# Nanobody variants against an NADPH-dependent FMN reductase-like protein

The target is an NADPH-dependent FMN reductase-like domain-containing protein from Bacteroidota.

Target sequence: MQKVEFIIGSPRKRGNTAILAETLNKQLDKERFTSNFTFLYDFEIKACTDCRGCKSGNLTCIVEDEMQELNKRIDAADILVFGTPIYWFTPTAKMKSVLDRLRPYYGGDKLANKKMVILLPAGVGEKDCDLTIEMFKRMARSLKLEFIGTVTSKAYDIGDAKKDKKAMAAITELANQINKIIL

Starting nanobody, numbered sequentially along the chain: QVQLQESGGGLVAAGGSLRLSCAASGNIDDFDFLGWYRQAPGKERELVASILLVDFTNYADSVKGRFTISRDNAKNTVYLAMASLKPEDTAVYYCAAGEFYGSVNLNNPDVTIDYWGQGTQVTVSS

Co-folded model of the target and the binder:
């Protein structure tokens, strides 16, 4: 079974980010994929402080907090799905703290050949997503992740993502792409 | 403190239908997990159907295609529509509401049940 890790940077477990993620997951081939959802706002994840402890020894982050559990899930995953609402044109602070803590993966091959997807609900819609999409694409290149695609959704109130027919169709196309991946 | 109260159980002939209701005294939108469990005499309580997170539904293999879980948030009620009932569906059916911390495997969720209903008996005769 191939592992899909949904990393959700929304403070809401049942909000628009979760709606996009569940919609994608429902369309994945259950005979090939097992899925886990991680909700970042439940975790204690300290900001990276540039201590550089990850540059020697095992080349892992030395900060002892719940990022260590997320690292295990990232290491085990074949597909990483980052879902985050857009706060001030970028990911939530909690998502950004996690992304900063991915530093130990830079310069190595631990994430090579893993696939990456992003899901971005935004109140104004895709106009506010361009900076975040570019940020994730650059991060994927630096970490040797294969960027597969993104879905944006115009979603302000809880539940709006369900009503966004363009986003729902885009998720179906993305699921079809994922279901064709041979690993 | 939330109380869950099941209704709609009873005696039904094989092949028949029932609809169970679970009325909550609190807001069912507050829970990550809503489920129906059943316990037949001499057996352990088993998950029958669930709604996880937004509307991700799961069913035990023994009931797929015959049972449907749903909810009405405005009425704070969870339902189990049961069709094509078989004698092996005879059990006490329990409504449950729960949560998880941090992460959850959608294929095999590990949730904490916060509240159980008192149960309603379903008996399917031959």
């Amino acid at each position: 079974m191939q592992k899909v890790e949904f990393i959700i940077g929304s403070p809401r477990k049942r909000g628009n980010t979760a709606i996009l993620a569940e919609t994608l997951n429902k369309q994945l081939d259950k005979e090939r994929f097992t899925s886990n959802f991680t909700f970042l706002y439940d975790f204690e994840i300290k900001a990276c402080t540039d201590c550089r402890g990850c540059k020697s020894g095992n080349l892992t982050c030395i900060v002892e907090d719940e990022m260590q559990e997320l690292n295990k899930r990232i290491d085990a995953a074949d597909i990483l799905v980052f879902g985050t609402p857009i706060y001030w044109f970028t990911p939530t602070a909690k998502m950004k703290s996690v992304l900063d803590r991915l530093r130990p993966y830079y310069g190595g091959d631990k994430l090579a050949n893993k696939k990456m997807v992003i899901l971005l609900p935004a109140g104004v819609g895709e106009k506010d997503c361009d900076l975040t999409i570019e940020m994730f694409k650059r991060m994927a290149r630096s970490l040797k992740l294969e960027f597969i695609g993104t879905v944006t959704s115009k979603a302000y109130d809880i539940g709006d993502a369900k009503k966004d027919k363009k986003a729902m169709a885009a998720i179906t196309e993305l699921a079809n792409q994922i279901n064709k991946i041979i690993l | 403190q939330v109380q869950l109260q099941e209704s709609g159980g009873g005696l039904v002939a094989a092949g028949g239908s029932l609809r169970l209701s679970c009325a909550a005294s609190g807001n069912i939108d507050d829970f990550d997990f809503l489920g129906w469990y059943r316990q037949a005499p001499g057996k352990e309580r088993e998950l029958v159907a669930s709604i996880l997170l937004v509307d991700f539904t799961n069913y035990a293999d023994s009931v797929k295609g015959r049972f449907t879980i749903s909810r009405d948030n405005a009425k704070n009620t969870v339902y189990l529509a049961m069709a094509s009932l078989k004698p092996e569906d005879t059990a006490v059916y329990y409504c449950a509401a729960g949560e998880f911390y941090g992460s959850v495997n959608l294929n095999n969720p590990d949730v904490t049940i916060d509240y159980w209903g008192q149960g309603t008996q379903v008996t399917v005769s031959s």

All structures and binding outcomes here are computational predictions, and none has been measured.

## G102A+N107D

Problem: With the starting nanobody as the template, what does G102A+N107D do in CDR3?

Solution: It ranks far lower, with no reliable pose. In the template, G102 pairs its backbone with target F39 and hydrogen bonds to D42, while N107 bonds to target T34 and the S35 backbone. An added methyl at 102 may disturb this strand pairing, but either replacement could be responsible.

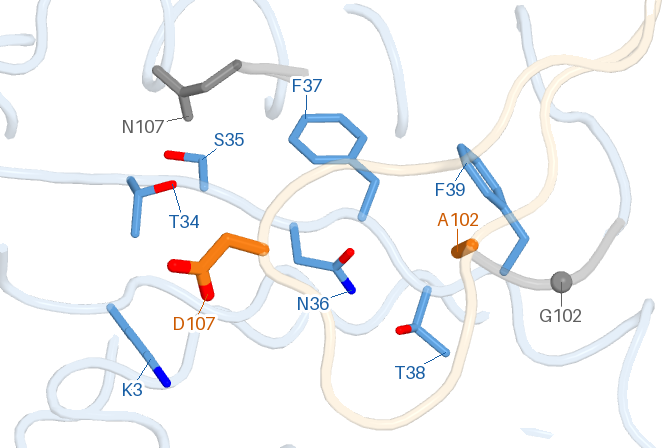
G102A+N107D laid onto the template's pose beside target T34 to F39, with old side chains gray, new ones orange and target residues blue. Only one of the repeated predictions is pictured each time, with dashes for its possible hydrogen bonds; the text follows the consensus of the predictions, so the two can differ.

## L106M

Problem: How does L106M, also in CDR3, compare?

Solution: This variant ranks higher and becomes the template. Leucine packs against target N25 and F37, whereas methionine lies against S35 and F37, keeping the backbone bond to S35. Its flexible, unbranched side chain may fit the target strand better.

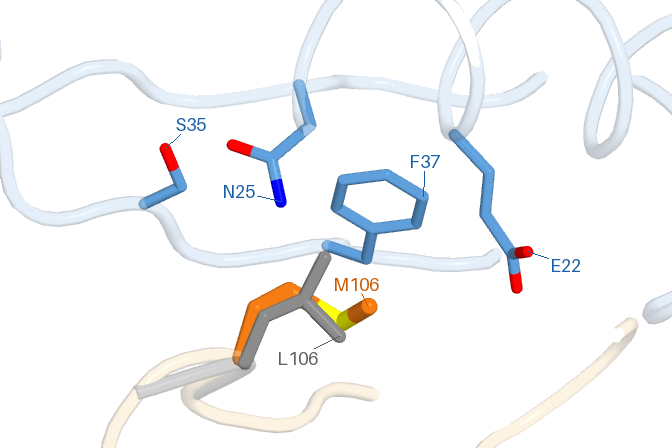
L106M with target E22, N25, S35 and F37.

## L53W+G102W

Problem: What follows from L53W in CDR2 together with G102W in CDR3?

Solution: A far weaker binder is expected, and no dependable pose emerges. In the template, L53 rests against target K13, F37 and F39, and G102 bonds to the F39 backbone. Either site may lack room for tryptophan.

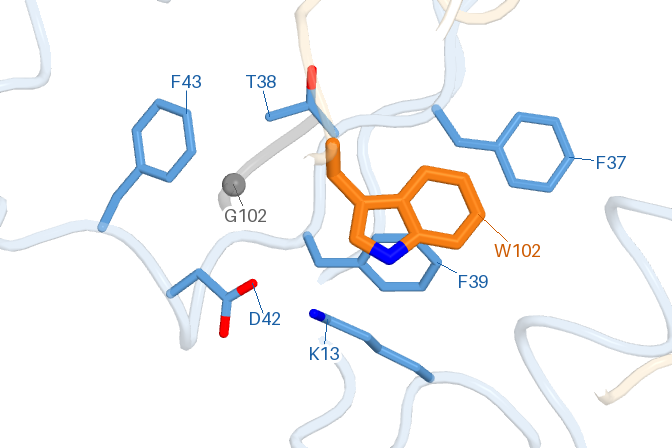
G102W laid onto the template's pose near target F37, T38, F39 and D42.

## S103M+N105A

Problem: Where does the CDR3 variant S103M+N105A rank?

Solution: It ranks far lower, and its placement is uncertain. Methionine cannot replace the hydroxyl of S103, which hydrogen bonds to target R73 beside T38. N105 bonds to target N36 through its backbone, which alanine could also do, so position 103 is the likelier suspect.

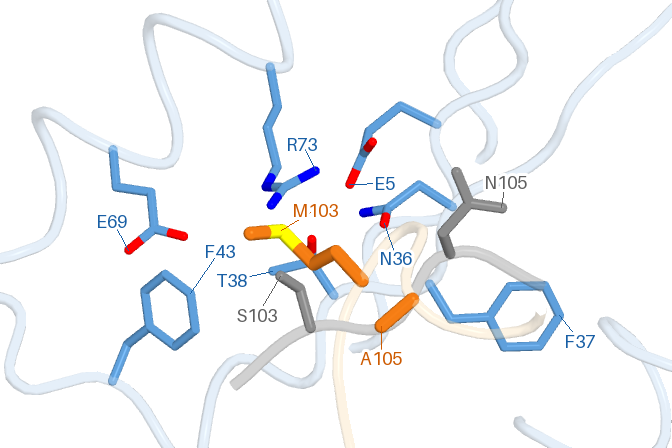
S103M+N105A laid onto the template's pose near target N36, T38 and R73.

## Y101P+N105D

Problem: How does CDR3 respond to Y101P+N105D?

Solution: The variant ranks lower. Y101 packs against target D42 and hydrogen bonds to its backbone and to E66, while proline only grazes K13 and D42. D105 keeps the backbone bond to target N36, but binder L53 loses K13. Proline's short, rigid ring may explain the drop.

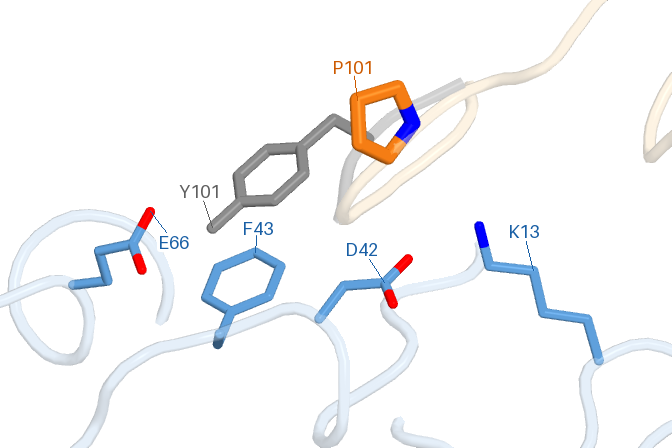
Y101P with target K13, D42, F43 and E66.

## D29E+D30G

Problem: What is the effect of D29E+D30G in CDR1?

Solution: The rank is about the same, so the template stays. Position 29 bonds to target R14 through its backbone with either side chain, and position 30 only brushes R14 before and after.

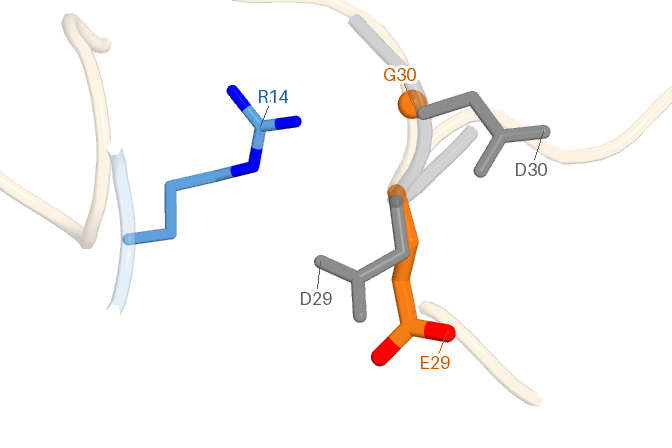
D29E+D30G with target R14.

## Y101R+N107D

Problem: What does Y101R+N107D make of CDR3?

Solution: It is expected to be a stronger binder and becomes the template. R101 packs against target D42 without tyrosine's hydrogen bonds. D107 keeps the bond to the target's S35 backbone but stops packing on T34, and binder D32 loses its salt bridge to K13.

These losses do not explain the gain, though arginine's positive charge may suit acidic D42. Since N107D is tolerated here, G102A looks the likelier cause of the first variant's fall.

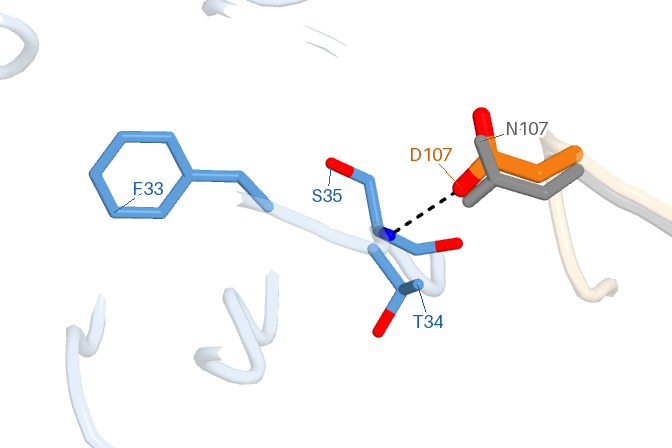
N107D with target F33, T34 and S35.

## S103N+V104Y

Problem: How do the neighbouring CDR3 replacements S103N+V104Y fare?

Solution: They rank far lower and yield no trustworthy pose. In the template, S103 hydrogen bonds to target T38 and R73, and V104 pairs its backbone with F37. Larger side chains may disrupt this close fit, though their effects cannot be separated.

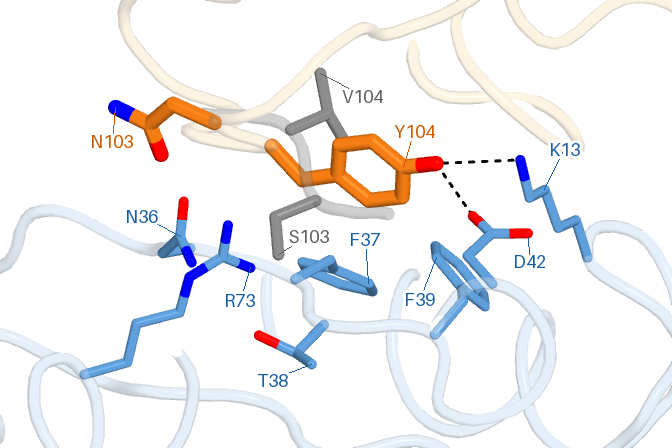
S103N+V104Y with target F37, T38, F39 and R73.

## D30G+S103Y

Problem: What happens when D30G in CDR1 joins S103Y in CDR3?

Solution: A weaker binder is expected. Y103 packs against target T38, F43, E69 and R73 and bonds to the L70 backbone, but serine's hydrogen bonds to T38 and R73 disappear. G30 gains a backbone bond to target R14, and binder D55 a salt bridge to K26 alongside an unfavorable approach to E22. The added contacts apparently cannot make up for the serine, although S103Y is not tested alone.

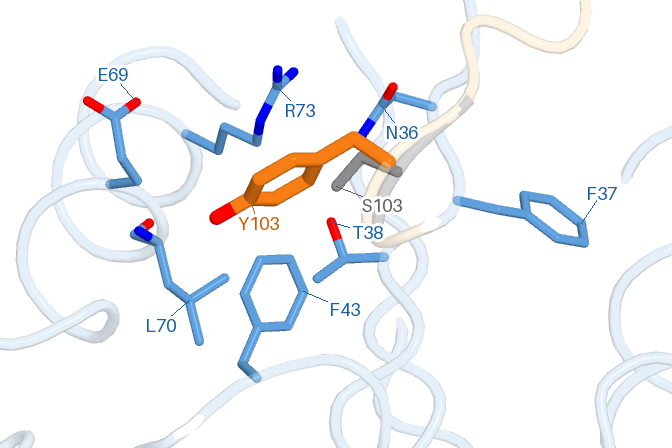
S103Y with target T38, F43, E69, L70 and R73.

## F56Y+F100R

Problem: How does F56Y in CDR2 combine with F100R in CDR3?

Solution: The pair ranks far lower. Y56 hydrogen bonds to target N25 and K30 but gives up phenylalanine's backbone bond and packing with E22. F100 rests on target K13 and F39; arginine leaves F39 and forms a salt bridge with D42, while sitting close to positive K13 and R14.

Binder R71 also nears R14, and G102 loses its bond to D42. Charge repulsion plausibly contributes.

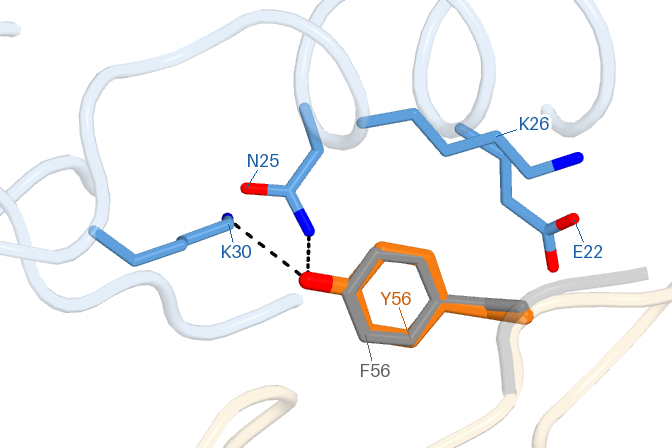
F56Y with target E22, N25, K26 and K30.

## F56T+F100V

Problem: What about F56T+F100V at the same positions?

Solution: This variant ranks higher and becomes the template. T56 gives up the ring's packing on the target helix, but keeps the backbone bond to E22 and adds one from its hydroxyl. V100, still nonpolar, packs on target K13 and F39 and gains a backbone bond to K13.

Binder D32 and V54 now pack on K13 and A18, respectively, although D55 nears the like-charged E22. Smaller side chains may let the loops settle closer, but neither replacement can be credited alone.

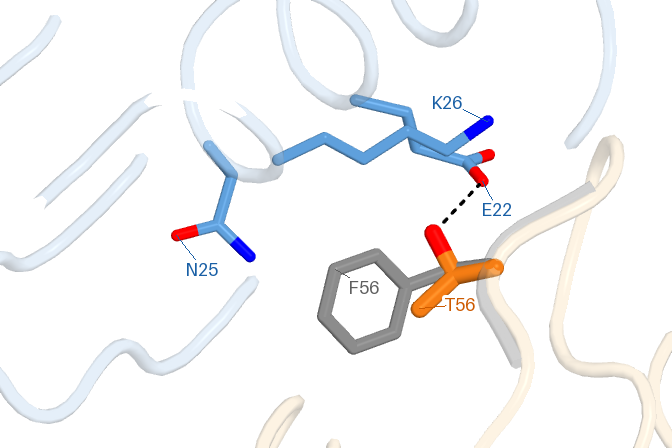
F56T with target E22, N25 and K26.

## V100I+S103G

Problem: Where does V100I+S103G in CDR3 place?

Solution: It ranks lower. I100 keeps the backbone bond to target K13 and the packing on F39, but no longer packs on K13. Glycine loses serine's contact with target T38 and its bond to R73. Reducing bulk at 103 thus seems no substitute for the hydroxyl, though isoleucine may share the cost.

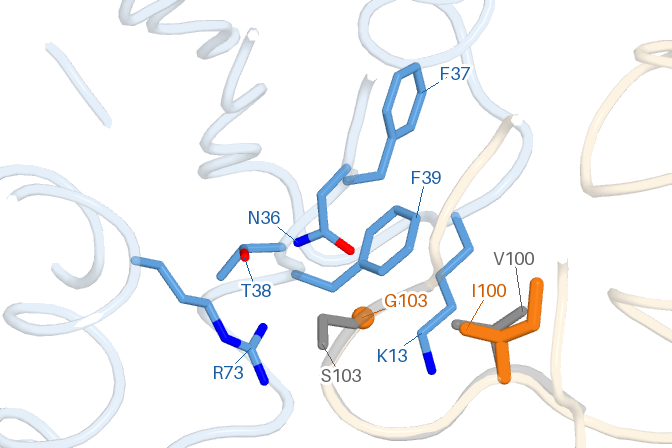
V100I+S103G with target K13, T38, F39 and R73.

## D29G+D30N

Problem: What comes of removing CDR1 charges with D29G+D30N?

Solution: Predicted binding is essentially unchanged, and the template stays. G29 keeps the backbone bond to target R14, and N30 adds its own. Neither aspartate forms a salt bridge in the template, which may be why their charges are dispensable.

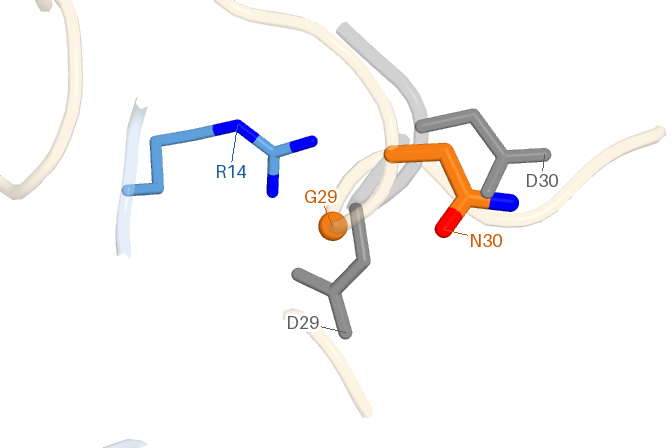
D29G+D30N with target R14.

## L52Y+D55Q

Problem: How does CDR2 take L52Y+D55Q?

Solution: The variant is expected to be a weaker binder. Position 52 scarcely meets target E22 either way. Q55 removes the repulsion with E22 and hydrogen bonds to target T23, but forfeits aspartate's salt bridges to K26 and K162. Binder V54 also loses A18. The salt bridges probably outweigh the repulsion.

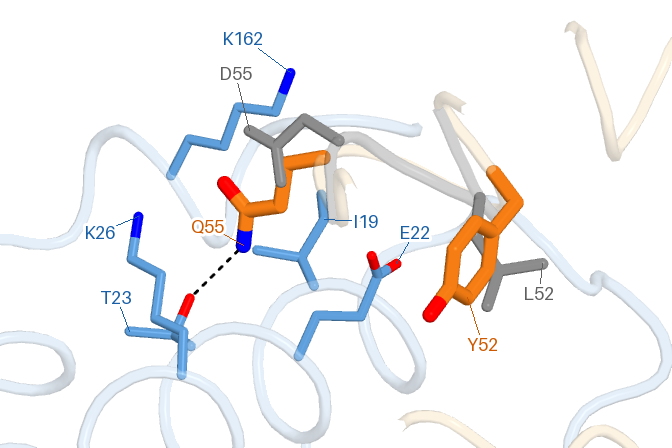
L52Y+D55Q with target E22, T23, K26 and K162.

## D29E

Problem: What does D29E do alone in CDR1?

Solution: Its rank is level with the template, which is retained. The bond to target R14 comes from the backbone, so a longer acidic side chain seems to add nothing.

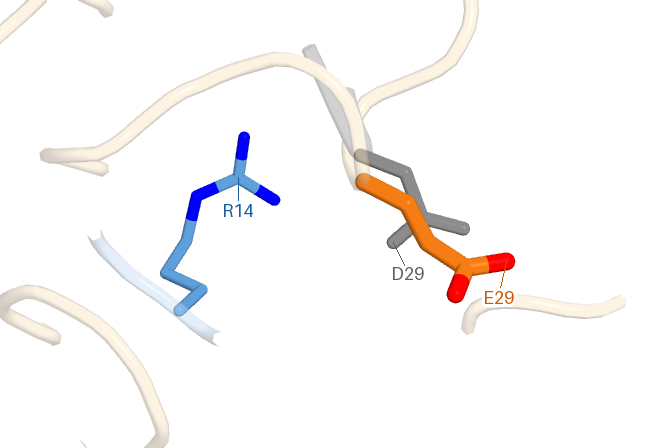
D29E with target R14.

## G102L+S103I

Problem: What is the result of G102L+S103I in CDR3?

Solution: It ranks far lower. L102 loses glycine's bonds to target F39 and D42 and packs on T38, F43 and R73, near serine's former place. I103 leaves T38 and R73 to pair with the F37 backbone. Binder V100 loses F39, and N105 and D107 lose their bonds to N36 and S35. The strand pairing appears to slip out of register.

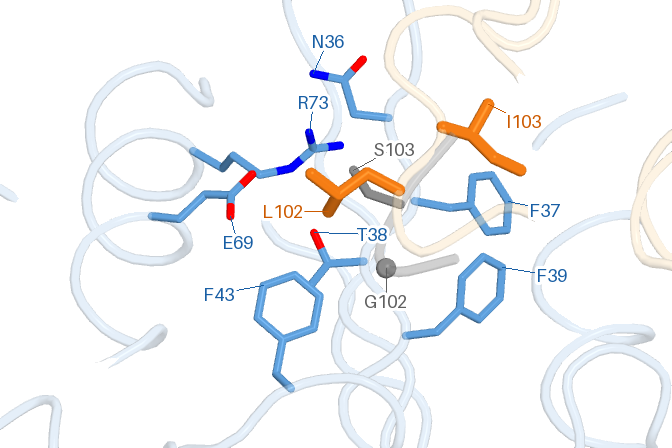
G102L+S103I with target F37, T38, F39, F43 and R73.

## D29E+T112P

Problem: How does D29E in CDR1 fare with T112P in CDR3?

Solution: The rank hardly moves, and the template stands. E29 keeps the backbone bond to target R14, and neither threonine nor proline at 112 makes lasting contact with the target.

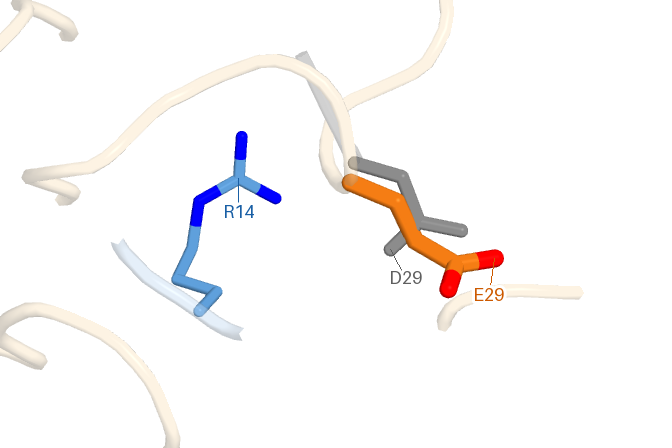
D29E with target R14.

## What this target wants from a binder

The best design carries F56T+F100V+Y101R+L106M+N107D. It ranks far higher than the starting nanobody, with a confidently predicted interface.

Final sequence: QVQLQESGGGLVAAGGSLRLSCAASGNIDDFDFLGWYRQAPGKERELVASILLVDTTNYADSVKGRFTISRDNAKNTVYLAMASLKPEDTAVYYCAAGEVRGSVNMDNPDVTIDYWGQGTQVTVSS

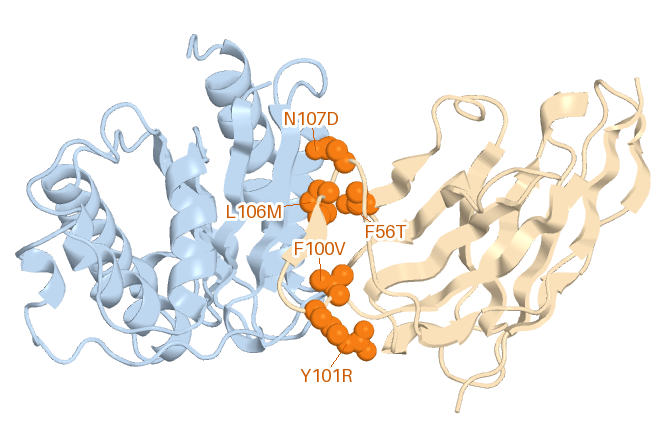
The final complex, with the target pale blue, the binder pale orange and side chains that differ from the start as orange spheres.

The predictions favor a CDR3 whose positions 102 to 107 run along the target strand from F39 to S35. Keep glycine at 102, serine at 103 for target T38 and R73, and valine at 104. Every variant altering these ranks lower, though always with a second replacement. Flexible, nonpolar methionine suits 106 beside target F37. Aspartate fits 107, forming a salt bridge with target K30 in the final model.

Position 100 appears to prefer a small nonpolar side chain against target K13 and F39. Arginine is carried at 101, but has no clear contact in the final model.

In CDR2, the models favor nonpolar L53 against target F37 and F39, V54 against the helix at A18 and I19, acidic D55 for K26 and K162, and a small hydroxyl-bearing residue at 56 for E22. In CDR1, D32 supplies a salt bridge to target R14, while 29 and 30 tolerate varied side chains.

The predictions argue against bulk at 102 to 104, proline at 101, positive charge at 100 and loss of the negative charge at 55.